Biochemist: The target is a GAF domain-containing protein from leotiomyceta, with this sequence: MVHADASNFADGITKEDAYEQVLWQAEGLITDQRNWVCNLSNAASLLWHAYKSLESPSKDVNWAGFYVLDKSSQDPQLILGPFQGKVACQTIKFGKGVCGAAAATQETQLVRDVEEFPGHIACDGDSKSEIVVPIVVAQDDGSKKLVAIIDIDCAELNGFDEVDKAHLEQLAALLAKSCDW

The starting antibody Fv, with its heavy (HC) and light (LC) chains each numbered sequentially, is: VH: DVQLQESGPSLVKPSQTLSLTCSVTGDSISRAHWSWIRKFPGNRLEYMGYVASRGRARYNPSLKSRISITRDTSKNQYYLDLNSVTTEDTATYYCANNPLDYWGQGTLVTVSA VL: DIVLTQSPATLSVTPGNSVSLSCRASQSVGGFLHWYQQKSHESPRLLIKYVSLRASGIPSRFRGRGRGTRFRLSINSVETEDFGMYFCQQTKDGSVTFGGGTKLEIK

Predicted complex (target, then binder):
């Protein structure tokens, strides 16, 4: 049973407590639900409202959501998935921008200042910091397949830190095992 | 398709400023980072620096005291100024986008008296 | 500064044979290792980005591998068009450096 108050966050909540609520609510929402459109849409909403409940710079998040593997493309690329924020780039080639670097390396990209990331590409011209977390699934042969990314942009420098990294990596692992990809 | 073209003098005297222009077509320079790279005689490549999407520049530390990379978004151009050149600055100069997917054709700049 | 050391400096090969080029970093570059080709009288061309991702239009005979500080570029069944210079590049943490290059030449 989904409650409308799942994305209500207390005034004065700390970032760590906000993420703990996101993870708790996401676990409840994904129980017996394997559709990635549904699960990523709910996760994007939880993340958006969590950031909007925090103080700056975290409050200045201006995009939060997902890109998913574009199965229709001959070349490795991602396509826009569920998100909160303004219209964004529709496709992202692997290796292009911060998102493409996360896809290619399968490692989290924690970027405190996009101007210091050599390959940055500005889909939203107002973004100053960004975190991108890969969602990978294990294959039968022991390799990992990149199925999606979590992408969160902030209009201020230093929007993200190791707390964001740790909790978003937990969310990525949860979504990886909970969705049919 | 993105295209980059270097322009500027092919001969510069020692102690002068080397100034080059990169003209970009097919994309806005305000959306990415844009680099200068040079290749010395003997095939050694040196990354010189870039200008970021919002205009901040970042430079190779070895050049920091005498390099400036700037841009003009209304002309879709970005620029290299290298002060106090010597004959050791003789090289082919390239402009390129980051992460260096598209390169200009390069322009040879000779520094000699 | 991250120093990239390429070996060998020159590699002579008969077309049809396979080769492997080495790039060693002085410290880990976290997957931010790229490969370029430069033929005579041409601009450098991106071959491989992020260790193993071929750039658009690059033939499958070019393959990259490695992790940490040790990386290799393989060219299976070298073609005459493959002769030229090969450079590795790292972009870790906004630091950008190139290796000294490997010249691939006809034996």
């Amino acid at each position: 049973m989904v409650h409308a108050d799942a994305s209500n966050f207390a005034d004065g909540i700390t970032k760590e407590d906000a993420y703990e609520q996101v993870l708790w609510q996401a676990e409840g929402l994904i129980t017996d639900q394997r559709n990635w459109v549904c699960n990523l849409s709910n996760a994007a909403s939880l993340l958006w409202h969590a950031y909007k409940s925090l103080e700056s710079p975290s409050k200045d998040v201006n995009w939060a959501g997902f890109y998913v593997l574009d199965k229709s493309s001959q070349d490795p690329q991602l396509i826009l998935g569920p998100f909160q924020g303004k219209v964004a780039c529709q496709t992202i080639k692997f290796g292009k921008g911060v998102c493409g670097a996360a896809a290619a390396t399968q490692e989290t990209q924690l970027v405190r200042d996009v101007e210091e990331f050599p390959g940055h590409i500005a889909c939203d011209g107002d973004s100053k910091s960004e975190i991108v977390v890969p969602i990978v699934v294990a294959q039968d042969d022991g390799s990992k397949k990149l199925v999606a990314i979590i992408d969160i942009d902030c209009a201020e420098l230093n929007g993200f830190d190791e707390v964001d990294k740790a909790h978003l990596e937990q969310l990525a692992a949860l979504l990886a095992k909970s969705c049919d990809w | 398709d993105v295209q980059l073209q270097e322009s500027g003098p092919s001969l510069v005297k020692p102690s002068q400023t080397l100034s080059l222009t990169c003209s970009v077509t097919g994309d806005s320079i305000s959306r990415a980072h844009w680099s200068w790279i040079r290749k010395f005689p003997g095939n050694r490549l040196e990354y010189m620096g870039y200008v970021a999407s919002r205009g901040r520049a970042r430079y190779n530390p070895s050049l920091k005291s005498r390099i400036s990379i700037t841009r003009d978004t209304s002309k879709n151009q970005y620029y290299l100024d290298l002060n106090s050149v010597t004959t050791e600055d003789t090289a082919t100069y390239y402009c390129a986008n980051n992460p260096l997917d598209y390169w200009g054709q390069g322009t040879l700049v000779t520094v000699s008296a | 500064d991250i120093v990239l050391t390429q070996s060998p400096a020159t590699l002579s090969v008969t077309p049809g044979n396979s080769v492997s080029l080495s790039c060693r970093a002085s410290q880990s570059v976290g997957g931010f290792l790229h490969w370029y080709q430069q033929k005579s009288h041409e601009s450098p061309r991106l071959l491989i980005k992020y260790v193993s991702l071929r750039a658009s239009g690059i033939p499958s005979r070019f393959r990259g591998r490695g992790r940490g500080t040790r990386f290799r570029l393989s060219i299976n069944s070298v073609e005459t068009e493959d002769f030229g210079m090969y450079f590795c590049q790292q972009t870790k943490d906004g630091s950008v450096t190139f290796g000294g290059g490997t010249k691939l030449e006809i034996k």

Structural biologist: All structures and binding effects here are computed, and only experiments could confirm them.

Biochemist: What happens with HC A52V and LC L53D together?

Structural biologist: The variant underperforms in silico by a wide margin, so the starting design remains our reference. HC A52 in CDR-H2 rests against target E115, and LC L53 in CDR-L2 against target F94. Afterward, the complex cannot be placed reliably. Valine may crowd its site, or aspartate may suit an aromatic neighbor poorly, but either change could be responsible.

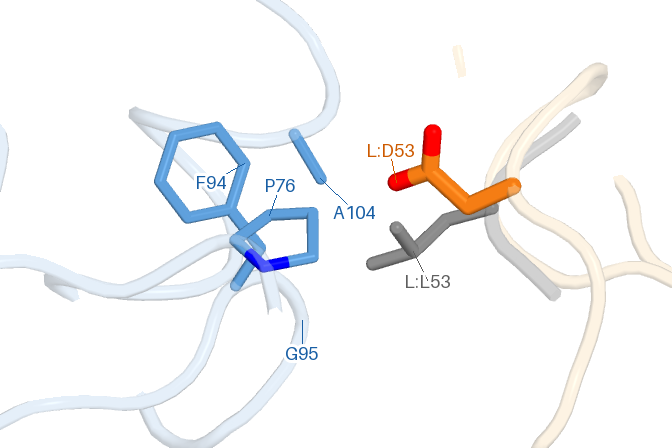
LC L53D near target F94 and G95, with the old side chain gray, the new one orange and target residues blue. Here and below, any dashes link polar atoms that lie close in one sampled model; the description keeps to bonds found in a majority of the models.

Biochemist: And LC D93T, in CDR-L3?

Structural biologist: Predicted binding is improved, making this the reference. The aspartate has no consistent partner, and threonine only grazes target P118. Meanwhile HC R54 loses contact with target D126, and HC R58 its hydrogen bond to the backbone of target E116. These contacts don't explain the gain.

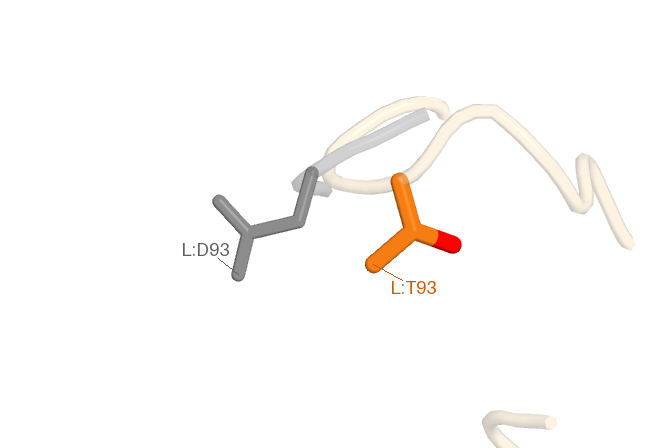
LC D93T, with no target residue close enough to draw.

Biochemist: How about HC S53T with LC G31K?

Structural biologist: The pair is computed to be favorable and becomes the reference. HC 53 brushes target E115 and H120 either way. In CDR-L1, glycine hardly reaches target T105, whereas lysine hydrogen-bonds to its backbone and lies against both it and target E107. LC R67 gains a salt bridge to that glutamate, and HC R31 a hydrogen bond to the backbone of target C123, though some contacts elsewhere lapse. Lysine near an acidic residue is the likelier contributor, but neither change is isolated.

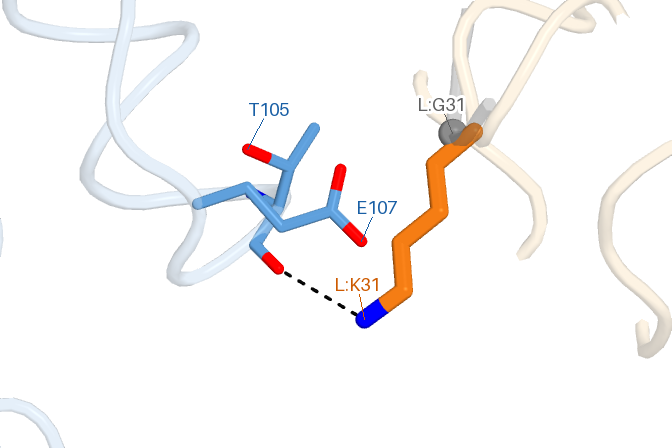
LC G31K beside target T105 and E107.

Biochemist: What does HC A32Q do in CDR-H1?

Structural biologist: Predicted binding is essentially unchanged, so we keep alanine. It skims target H120, and the longer glutamine adds only a glancing contact with target I121.

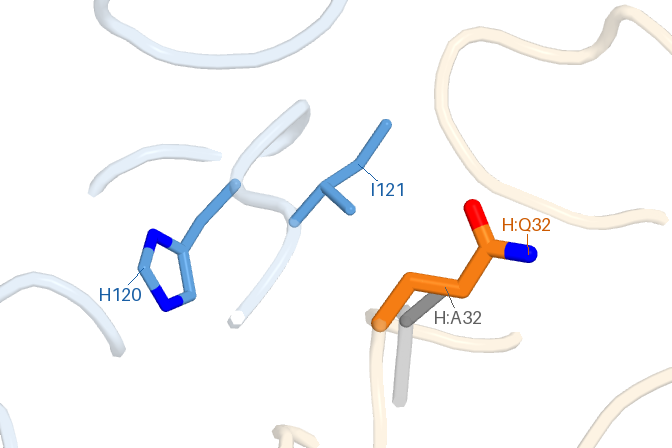
HC A32Q near target H120 and I121.

Biochemist: Take HC T53G plus HC R54Y, both in CDR-H2.

Structural biologist: That variant scores below the reference and is dropped. HC R54 forms salt bridges with target D113 and E115, plus a backbone hydrogen bond to the latter. Tyrosine retains only the packing against target E115, while glycine gives up threonine's faint contacts. Losing positive charge beside this acidic patch plausibly hurts, although glycine may also loosen the loop.

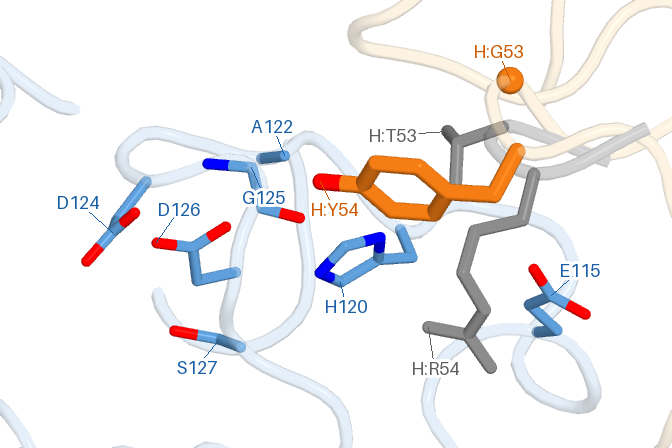
HC R54Y and HC T53G, with target E115, H120 and D126 among the residues drawn.

Biochemist: And the neighboring change, HC G55A?

Structural biologist: It ties in silico, and glycine stays. Alanine loses a marginal contact with target E115. That glutamate also trades its salt bridge with HC R54 for hydrogen bonds with HC T53, so the shifts may offset each other.

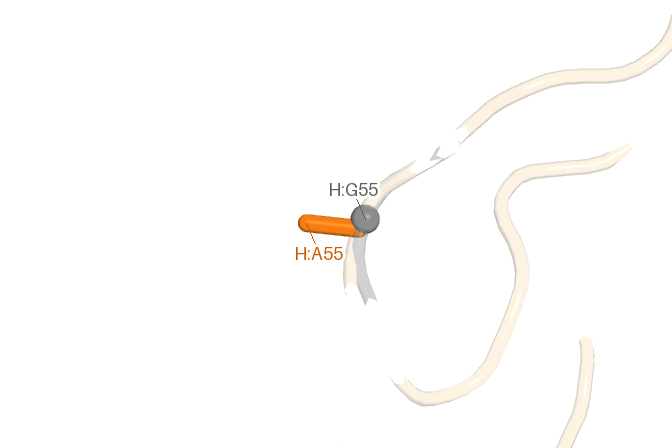
HC G55A, with no target residue within drawing range.

Biochemist: Next along the loop, what about HC R56A?

Structural biologist: The score hardly moves, and the reference stands. This arginine forms salt bridges in the starting model, but in the current reference it merely brushes target E115, as alanine does. Its charge appears dispensable here.

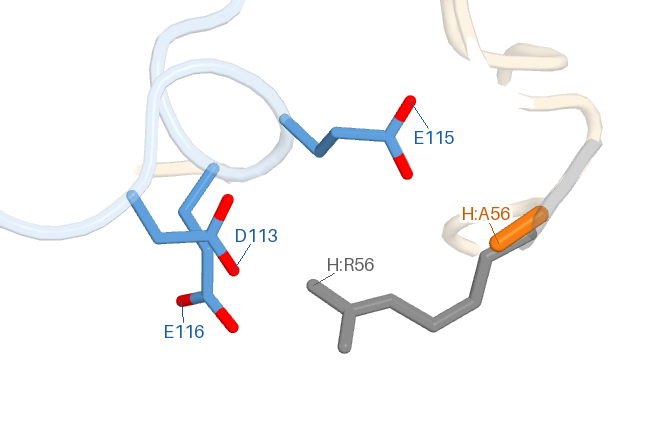
HC R56A near target D113, E115 and E116.

Biochemist: How does LC Y50M fare in CDR-L2?

Structural biologist: It is inferior by the score, so tyrosine stays. Tyrosine lies across target G95, A101, A104 and T105; methionine keeps the helical contacts but loses target G95. A broad ring probably covers these small residues better than a flexible chain.

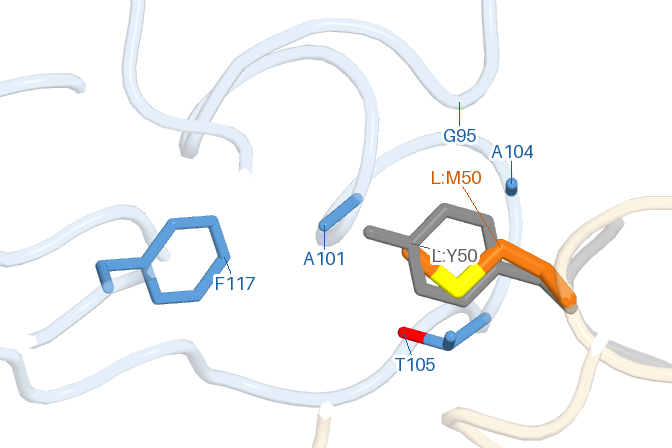
LC Y50M with target G95, A101, A104 and T105.

Biochemist: What comes of LC K31H with LC F32N?

Structural biologist: Predicted binding is sharply reduced, and we keep neither. Histidine still touches target T105 and E107, exchanging lysine's hydrogen bond to the threonine backbone for one to the glutamate. Asparagine, however, loses phenylalanine's packing against target Q109 and F117. I suspect the missing aromatic surface, though lysine's charge goes at the same time.

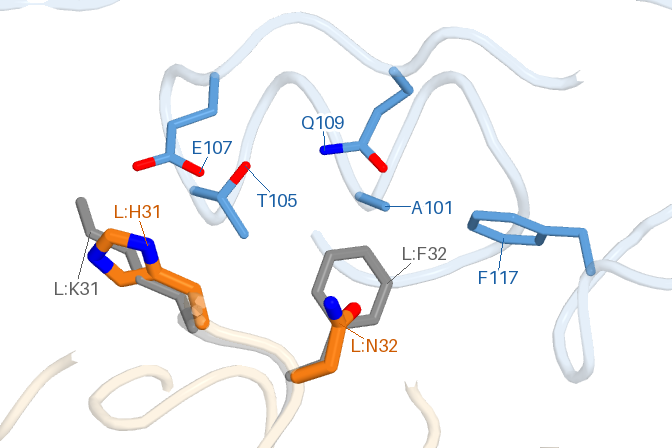
LC K31H and LC F32N with target T105, E107, Q109 and F117.

Biochemist: Moving to CDR-H3, what about HC P99Y?

Structural biologist: It is computed to be unfavorable and isn't retained. Proline sits against target K96. Tyrosine preserves that contact and adds target G95, while HC N98 gains a hydrogen bond to the backbone of target H120. Extra contacts don't account for a decline; perhaps proline's rigidity supports this short loop.

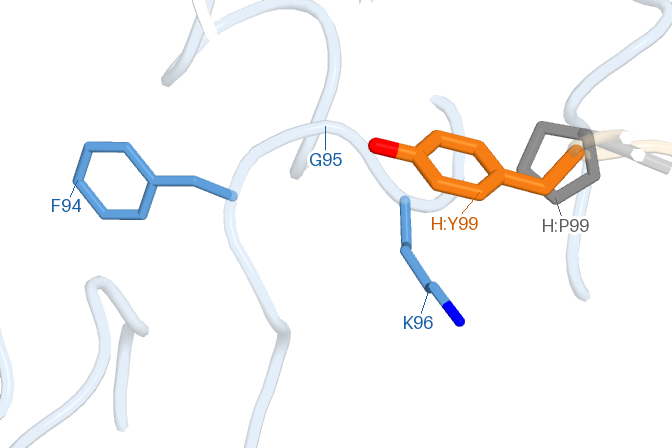
HC P99Y beside target F94, G95 and K96.

Biochemist: What if the only change is HC A52G?

Structural biologist: It scores level with the reference, which keeps alanine. Removing the methyl group lessens contact with target E115, which gains hydrogen bonds with HC T53 and loses its salt bridge to HC R54. The methyl seems optional.

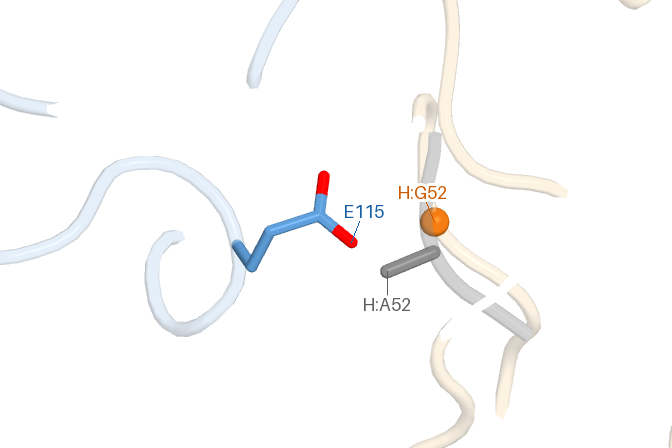
HC A52G next to target E115.

Biochemist: And LC Y50F?

Structural biologist: Predicted binding holds steady, so tyrosine remains. Phenylalanine covers the same patch of target G95, A101, A104 and T105. Taken with the methionine variant, this suggests that the ring matters and the hydroxyl adds little.

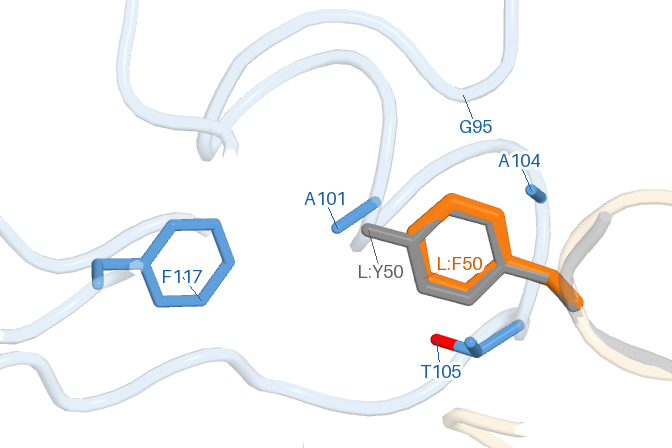
LC Y50F with target G95, A101, A104 and T105.

Biochemist: What is the effect of HC R58Y in CDR-H2?

Structural biologist: It is computed to be neutral and isn't adopted. Arginine leans on target E116; tyrosine does too, and also reaches target E115. Packing may serve as well as charge here.

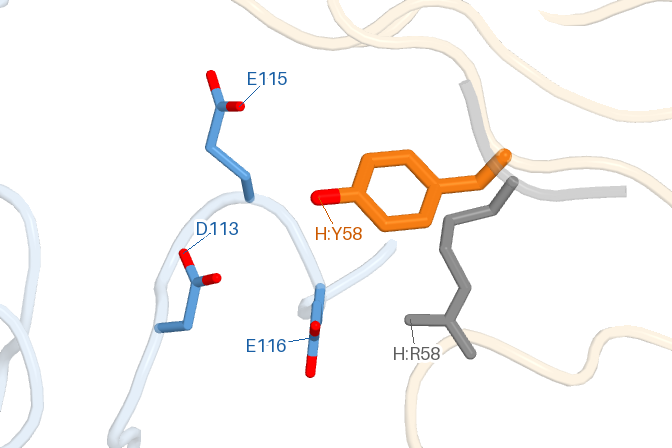
HC R58Y near target D113, E115 and E116.

Biochemist: How about LC V96I in CDR-L3?

Structural biologist: The two are comparable by the score, and valine stays. Both branched hydrophobic side chains meet target P118, and the extra carbon finds no new partner.

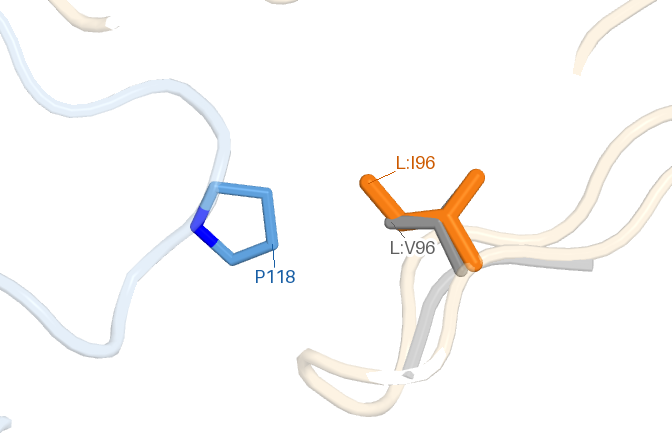
LC V96I beside target P118.

Biochemist: In the same loop, what does LC G94P do?

Structural biologist: It outperforms the reference in silico and replaces it. Glycine only skirts target E116 and P118, whereas proline settles against the glutamate. Its ring supplies packing surface and may also hold the loop in a suitable shape.

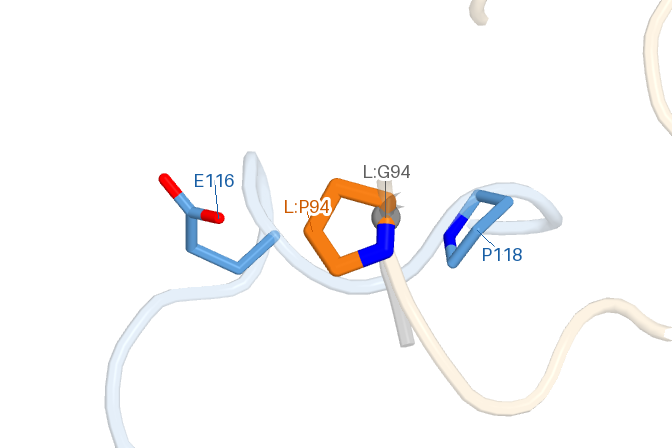
LC G94P near target E116 and P118.

Biochemist: And LC T93D, restoring the original aspartate?

Structural biologist: Predicted binding is about the same, so threonine stays. Either residue just grazes target P118. The earlier gain at this position may therefore depend on its surroundings or reflect variation between predictions.

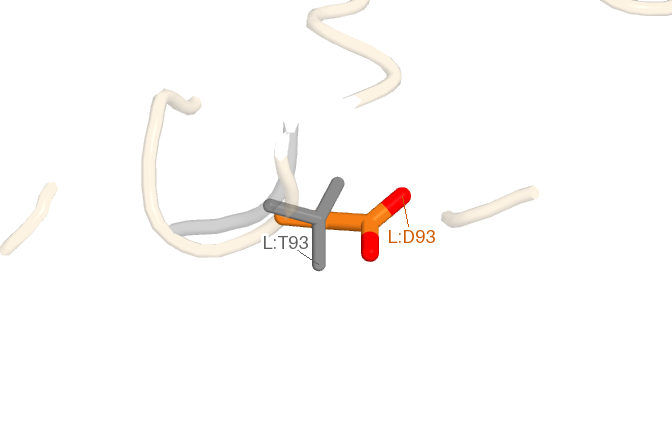
LC T93D, with no target residue near enough to show.

Biochemist: What about HC D101E in CDR-H3?

Structural biologist: It makes no real difference in silico, and we keep aspartate. Both form a salt bridge with target K96, which seems to accept either length.

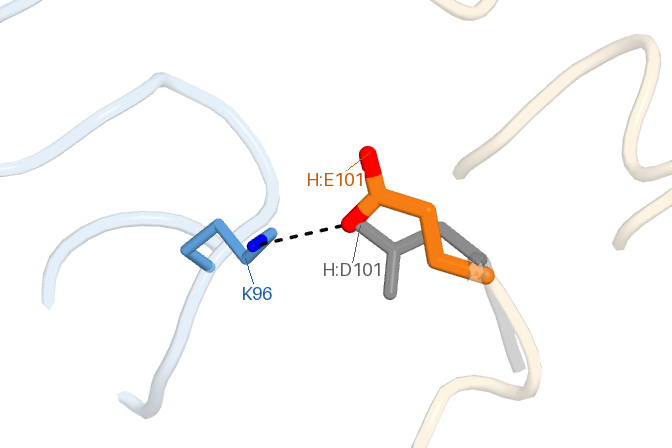
HC D101E beside target K96.

Biochemist: Which design comes out best overall?

Structural biologist: The one carrying HC S53T and LC G31K, D93T and G94P. It scores far above the start, with a confidently predicted interface: VH: DVQLQESGPSLVKPSQTLSLTCSVTGDSISRAHWSWIRKFPGNRLEYMGYVATRGRARYNPSLKSRISITRDTSKNQYYLDLNSVTTEDTATYYCANNPLDYWGQGTLVTVSA VL: DIVLTQSPATLSVTPGNSVSLSCRASQSVGKFLHWYQQKSHESPRLLIKYVSLRASGIPSRFRGRGRGTRFRLSINSVETEDFGMYFCQQTKTPSVTFGGGTKLEIK

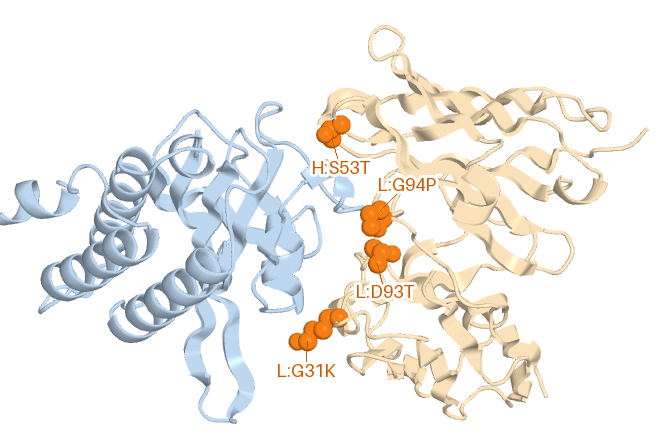
The final complex, with the target pale blue, the binder pale orange and side chains that differ from the start as orange spheres.

Biochemist: So what does this target want from a binder?

Structural biologist: The predictions favor an aromatic ring at LC 50 over the target's small residues around A104, and proline at LC 94 against target E116 and at HC 99 against target K96. That lysine pairs with either acid at HC 101. Paired changes also point, less certainly, to arginine at HC 54 by target D113 and E115, lysine at LC 31 by target E107, and phenylalanine at LC 32 against target F117.

In the final model, target P118 is surrounded by HC H33, Y50 and N98 and LC T91 and V96, though only the valine is varied here. HC R56 and R58 form salt bridges in that model, yet each proves replaceable in an earlier reference.

The predictions argue against methionine at LC 50, tyrosine at HC 99, and the paired changes that remove HC R54 or LC F32. They also disfavor combining valine at HC 52 with aspartate at LC 53, where a small residue facing target E115 and a hydrophobic one facing target F94 look safer.